Researcher: How does the starting design, an 87-residue minibinder, sit on its target, a JAB domain-containing protein from Streptomyces?

Target: MTELENLTVKHGVEFAVVYKLGPGPKGTGGQYYLYSGVSNRVQVPVQADAILVYHTHPKGYAYPSPADKRLLDAFEKAGSPMRSSQIIPVGKSGMVITFTKHGVTP

Starting design: QSLSSRLRKKRYRYPKSVPTMVLSSGGDPDGGVRKVPWFYFEFTAGSNILRVAALRSQASDEFVEDMAIALLRMLPRLRREVARLLQ

Folding the sequences together gives this model.
């Protein structure tokens, strides 16, 4: 993700993209939100009608943190259909890491 | 490309308070539920509505415009990724 990676490099903070599900089939017609944080964290609302699409790791850590995994569990418990999300570790040649509440997936 | 000149900015009210949680790139303590002092901005670019939430301490025009431009440029990819994630 060149755009989100470039944004993260420029500002030195984490960013997160959330999709709020729409009324259409399989949640189409929803809305995208971009959240800013600080150098090592970003907060997002926990909502039953949202999924986390991406968040960035400014220093390139290519694994989900314990907090990342807990957040996915919390979304699931709130009723969200989200079961996986994606990390963009900055400076890793465009790498995107997919993870669940249990860790990295292939 | 003058993508910033195509943006019409509107600051809007905070959404209703909802619990938040932390995503972290390491070393972060417990991210518990707490209020976050975001300013919310809505930008329009043609038929696209771009919503960004920046911390109050960061909410300069340049910062939020950078966020909106990045989100605008990501929309086609985001639509594909969301479709895949929700299949």
């Amino acid at each position: 993700m060149t755009e989100l990676e470039n944004l993260t490099v420029k500002h030195g903070v984490e960013f997160a993209v959330v999709y709020k599900l729409g009324p259409g089939p399989k949640g189409t017609g929803g809305q995208y939100y971009l959240y800013s944080g600080v150098s090592n964290r970003v907060q997002v609302p926990v909502q039953a009608d949202a999924i986390l699409v991406y968040h960035t790791h400014p220093k390139g850590y290519a694994y989900p943190s314990p907090a990342d995994k807990r957040l996915l569990d919390a979304f699931e418990k709130a009723g969200s259909p989200m079961r996986s999300s994606q990390i963009i570790p900055v400076g890793k040649s465009g790498m995107v890491i997919t993870f669940t509440k249990h860790g990295v997936t292939p | 490309q003058s993508l910033s000149s195509r943006l019409r900015k509107k600051r809007y009210r905070y959404p209703k308070s909802v619990p938040t949680m932390v995503l972290s790139s390491g070393g972060d303590p417990d991210g518990g539920v707490r209020k976050v002092p975001w300013f919310y901005f809505e930008f329009t670019a043609g038929s696209n509505i771009l919503r960004v939430a920046a911390l109050r301490s960061q909410a300069s025009d340049e910062f939020v415009e950078d966020m909106a431009i990045a989100l605008l440029r990501m929309l086609p990819r985001l639509r594909r990724e969301v479709a895949r994630l929700l299949q």

Modeller: Every structure and outcome here is a computer prediction, not a measurement. Binder strand 1 pairs with the target's backbone at V42, V44 and V46, and the following loop reaches target E14, N40 and D68. Binder strand 3 pairs with target L34 and S36. Helix 2 lays hydrophobic side chains across the target's sheet and forms salt bridges with its K10.

Researcher: What does the first trial, L85R in helix 2, do?

Modeller: Predicted binding is essentially unchanged, so the starting design remains the current lead. Leucine rests against target I51 and V53. Arginine keeps the V53 contact and hydrogen-bonds to target Q86 and the backbone of L52 and V53, while binder E81 loses its bond to Q86. Gains and losses may cancel.

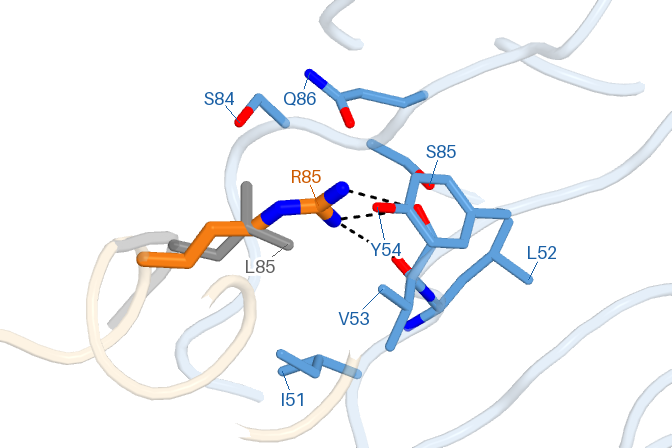
L85R near target I51, V53 and Q86, with the old side chain gray, the new one orange and target residues blue. Dashes in these pictures mark polar contacts in a single prediction; the text follows the consensus of the predictions, so the two can differ.

Researcher: And P29Y, in the loop after strand 1?

Modeller: Predicted affinity holds steady, and the replacement is set aside. Proline only grazes target R70. Tyrosine lies against target R41, as aromatic rings often do with arginine, but to no evident benefit.

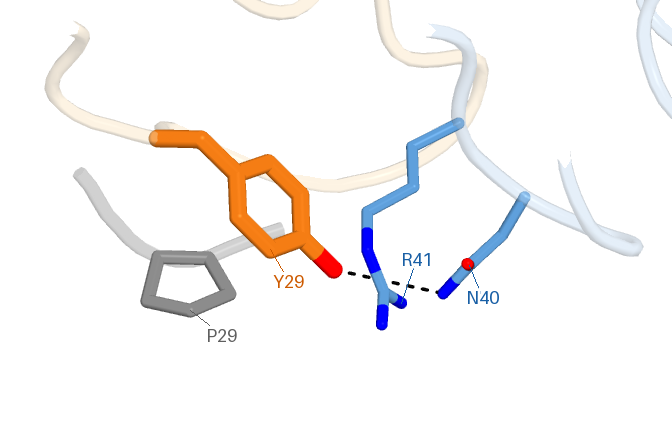
P29Y beside target N40 and R41.

Researcher: What about Y12R/W38F/R51S/L85R?

Modeller: Predicted binding is stronger, and this becomes the current lead. Position 12 has no lasting target contact either way. In strand 2, the smaller F38 keeps target Y35 and Q43 but gives up V44 and P45. In strand 3, S51 keeps the bonds to target Q31 and L34, while R85 repeats its earlier contacts. L85R alone made no difference, so the gain presumably needs other replacements, but none can be singled out.

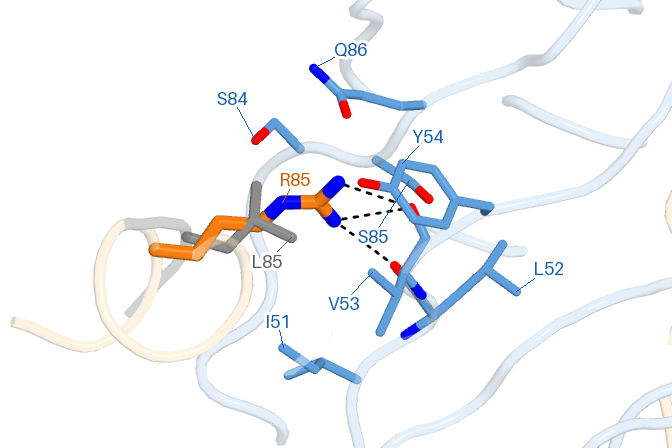
L85R among target L52, V53 and Q86.

Researcher: What happens with R85N?

Modeller: Predicted affinity stays level, so R85 is retained. The shorter asparagine drops the bonds to target L52, V53 and Q86, instead touching I51 and bonding to the S84 backbone. This position seems to accept several arrangements.

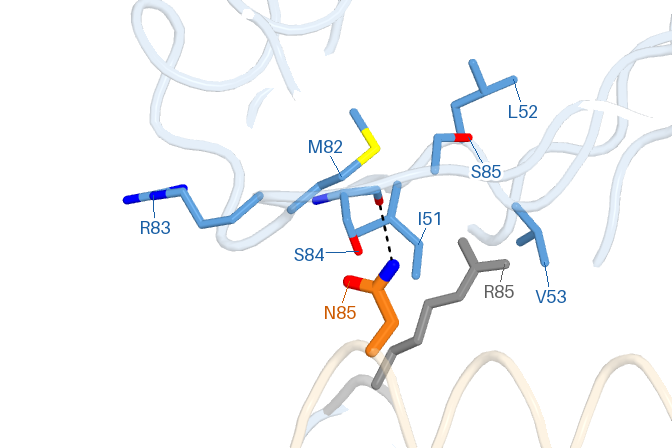
R85N near target I51, V53 and S84.

Researcher: How does V22P fare in strand 1?

Modeller: It leaves predicted binding about the same and is not adopted. Valine touches target R41 and Q43, and proline only Q43. Proline often disrupts strands, but here the backbone pairing runs through its neighbours, which may explain the tolerance.

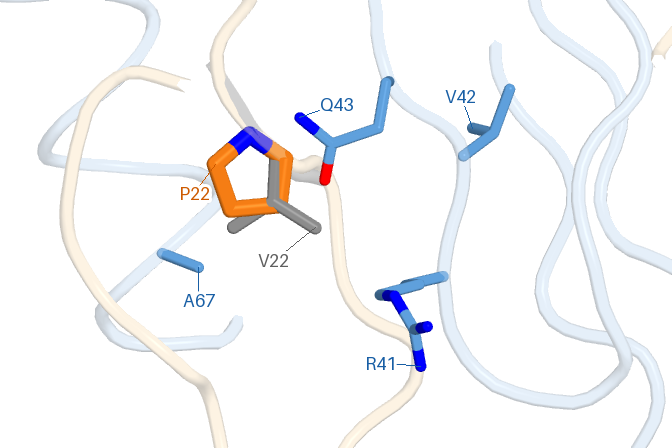
V22P beside target R41 and Q43.

Researcher: And P29Y on the current lead?

Modeller: There is no real shift in predicted affinity, so proline stays. Tyrosine again lies against target R41 and now hydrogen-bonds to N40, R41 and R70. Such bonds in a loop may merely replace bonds to water.

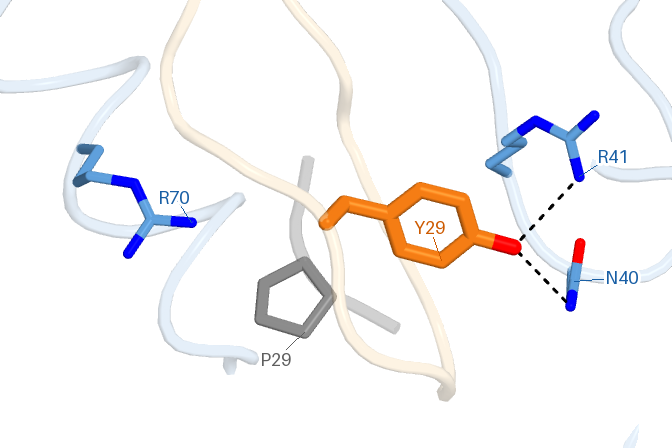
P29Y with target N40, R41 and R70.

Researcher: What does V52L do in strand 3?

Modeller: It is predicted to diminish binding and is rejected. Valine only brushes target L34, and leucine makes no stable contact, so direct contacts explain little. Binder M67 and L71 lose touch with target Y35 and Y32 respectively, hinting that leucine shifts helix 2 against the binder's own sheet.

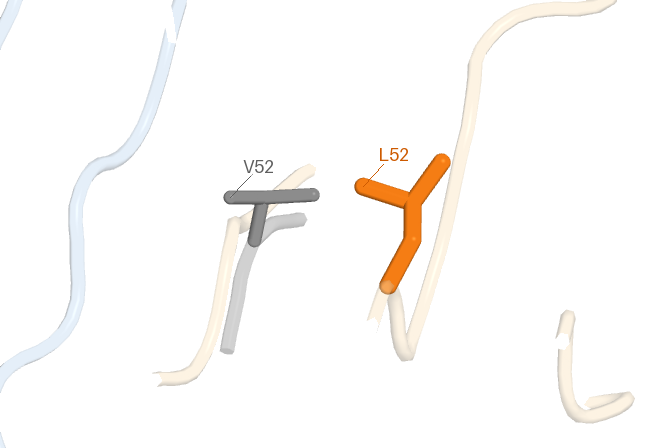
V52L, with the old binder laid onto the new pose and no target residue close enough to draw.

Researcher: What comes of G26N/A53S/A70R/L78I?

Modeller: Predicted affinity decreases, so the current lead stands. Loop residue 26 remains marginal, and S53 preserves the strand pairing. In helix 2, R70 gains a salt bridge to target E3 but brings positive charge near target K10, whose bridge to binder E62 disappears. I78 loses leucine's contact with target V53. Repulsion or poorer packing could each contribute.

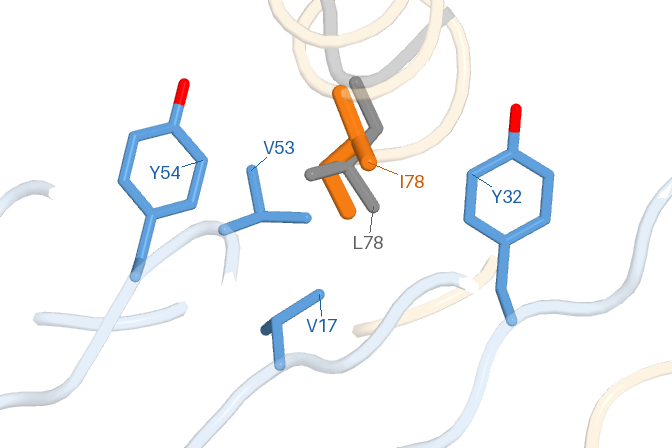
L78I against target V17, Y32, V53 and Y54.

Researcher: What about S24G, just after strand 1?

Modeller: This replacement is predicted to boost binding and gives the new current lead. Serine bonds through its backbone to target H57, S65 and D68, and glycine keeps the last two. Binder S25 gains contact with target Y61, and binder G26 forms a backbone bond with target N40. With no side chain at 24, the loop can probably settle more snugly.

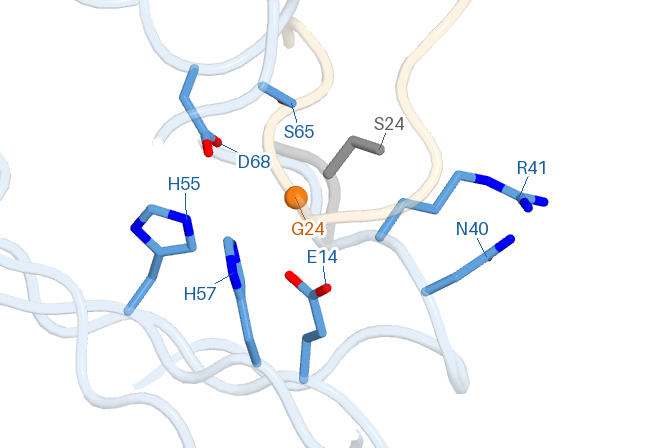
S24G among target N40, H57, S65 and D68.

Researcher: And S25D, next door?

Modeller: Predicted binding is weaker, so serine stays. Serine bonds to target E14 through both its hydroxyl and its backbone, and touches H57. Aspartate loses all three contacts while keeping target N40 and Y61. It likely suits this spot poorly because it exchanges a hydrogen-bond donor for a negative charge beside glutamate.

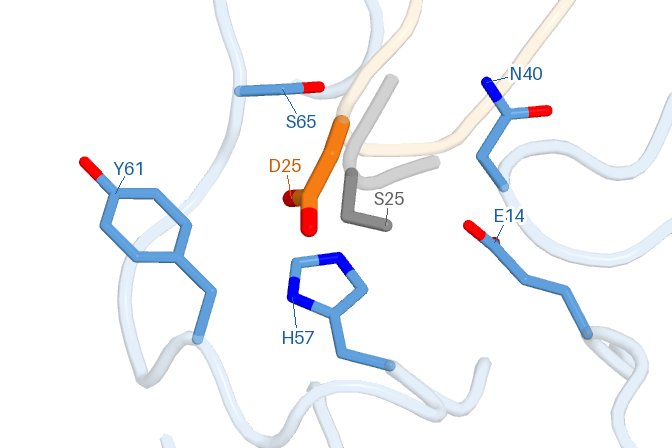
S25D near target E14, N40, H57 and Y61.

Researcher: How does I49R fare in strand 3?

Modeller: Predicted affinity hardly moves, and the current lead is kept. Both residues touch target Q31 and pair with the Y32 backbone. Arginine adds a bond to the target's G29 backbone, apparently of little value.

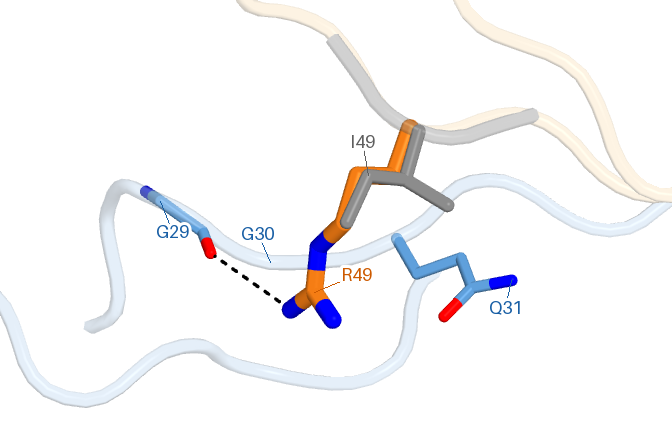
I49R beside target G29, G30 and Q31.

Researcher: What does V22A do?

Modeller: It lowers predicted affinity and is discarded. Alanine makes a backbone bond to target Q43 but no longer packs against that residue or R41. Farther away, binder I49 loses its pairing with target Q31 and Y32. Since proline kept the Q43 packing and was tolerated, some bulk here seems useful.

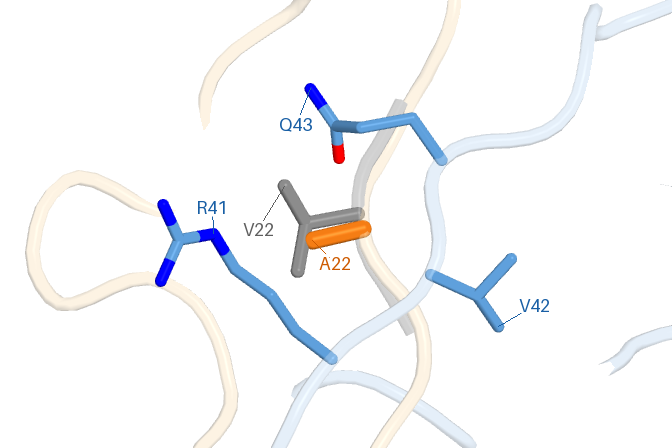
V22A with target R41, V42 and Q43.

Researcher: And V82Y in helix 2?

Modeller: Predicted binding is comparable, so valine remains. Valine touches target Y19, while tyrosine also reaches G27 and I51 and bonds to the K26 backbone. Binder L78, R79 and R85 each lose a contact, so the ring may gain its place at their expense.

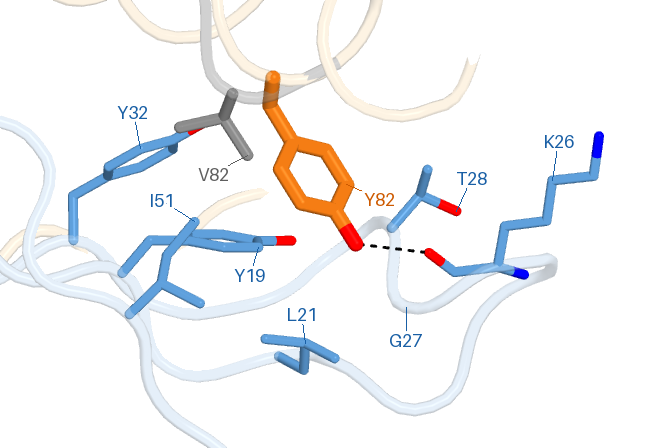
V82Y near target Y19, K26, G27 and I51.

Researcher: What happens with L23F/A53S/L55E/Q58E?

Modeller: Predicted binding is far weaker, and the set is dropped. Binder L23 sits in a pocket of target V42, V44, L52, H55, D68 and L71. Phenylalanine touches these and more, but could crowd them. S53 keeps its pairing. E55 trades contacts with target S36 and G37 for a salt bridge to R41, and E58 loses glutamine's bonds to that same pair. Stripping this patch is a plausible cause, though not an isolated one.

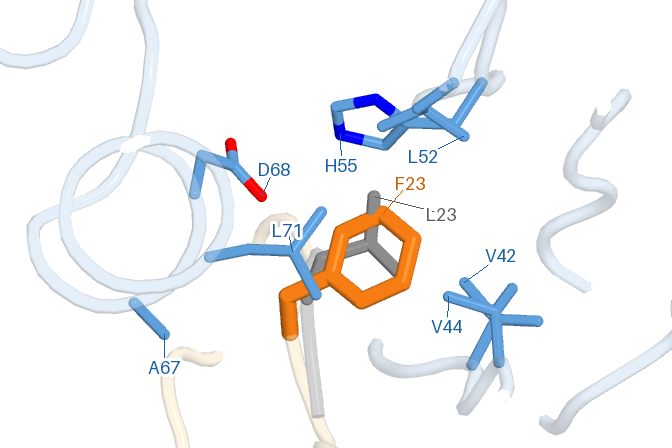
L23F among target V42, V44, L52, H55 and L71.

Researcher: What about A53V/F63Y/A70H/L71D?

Modeller: Predicted affinity falls, leaving the current lead in place. Binder V53, Y63 and H70 keep their predecessors' contacts, and Y63 adds a bond to target S36. Binder D71 loses target Y32 and puts a charge against hydrophobic L34. That is the likeliest liability, although the effects cannot be separated.

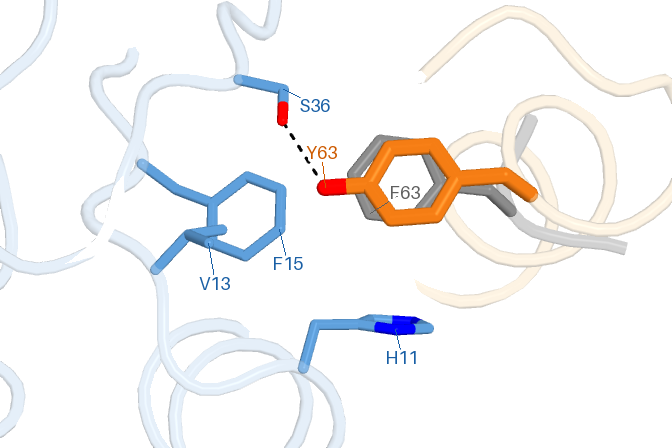
F63Y beside target H11, F15 and S36.

Researcher: And L23A/G26D/I49R/S51V?

Modeller: Together they are predicted to diminish binding and are not carried forward. Alanine keeps the backbone bond to target V42, but packs only against H55, leaving the pocket largely empty. Binder D26 adds a bond to target N40, and V51 preserves its strand pairing. R49, neutral on its own, here loses its pairing with target Y32. The vacated pocket probably contributes.

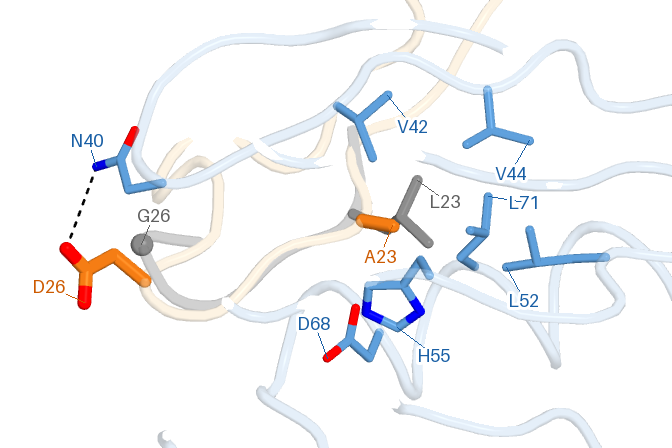
L23A/G26D near target N40, V42, L52 and H55.

Researcher: How does L23V/Y40S/I49F/E81Q fare?

Modeller: Predicted affinity decreases sharply, so the current lead holds. The shorter V23 no longer reaches target V44 or L52, and binder S40 in strand 2 loses the tyrosine's contact with target Y33. Binder F49 keeps its contacts, and Q81 adds a bond to target Y54. Lost packing at two sites may be responsible, but the contacts don't explain why the drop exceeds that of the L23A set.

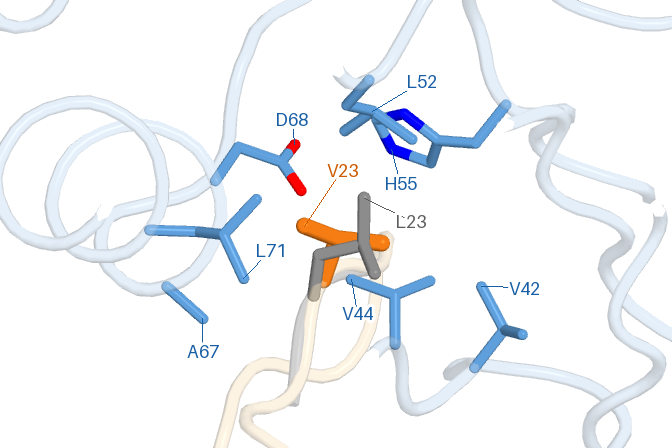
L23V among target V42, V44, L52 and L71.

Researcher: What does L50F/M67F/M74T/L86M do?

Modeller: Predicted binding weakens, and the set is rejected. In strand 3, F50 only skims target Y32. In helix 2, F67 gains target L7 and H11 but loses Y35, and the short T74 largely gives up methionine's contacts with target M1, E3 and L4. M86 exchanges target Y19 and I51 for K26 and P81. The original side chains seem to fit better collectively.

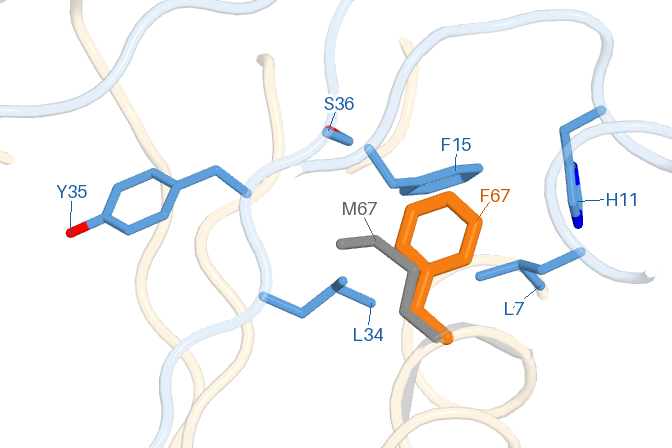
M67F with target L7, H11, F15 and Y35.

Researcher: Which design comes out best overall?

Modeller: The one carrying Y12R/S24G/W38F/R51S/L85R, with stronger predicted binding than the start and a confidently modelled interface.

Final design: QSLSSRLRKKRRRYPKSVPTMVLGSGGDPDGGVRKVPFFYFEFTAGSNILSVAALRSQASDEFVEDMAIALLRMLPRLRREVARRLQ

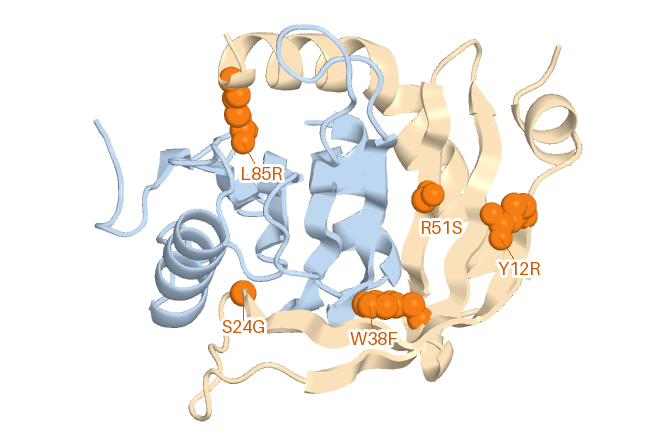
The final complex, with the target pale blue, the binder pale orange and side chains that differ from the start as orange spheres.

Researcher: So what does this target want from a binder?

Modeller: The predictions favor backbone pairing on two fronts: binder strand 1 along target V42 and V44, and strand 3 along target Y32 to S36. The clearest side-chain preferences are glycine at binder 24, serine at 25 to donate hydrogen bonds to target E14, and valine over alanine at 22 and over leucine at 52.

More tentatively, since the evidence comes from combined replacements, they favor leucine at binder 23 to fill its pocket, Y40 against target Y33, and L55 and Q58 at target S36 and G37. Helix 2 keeps a hydrophobic face of F63, M67, L71, M74 and L78, with E62 and D66 meeting target K10.

Binder positions 29, 49, 82 and 85 tolerate variation, but extra hydrogen bonds there bring no predicted gain alone. The predictions argue against negative charge beside target E14 and, less firmly, against positive charge near target K10, charge on the helix's hydrophobic face, or resizing binder L23.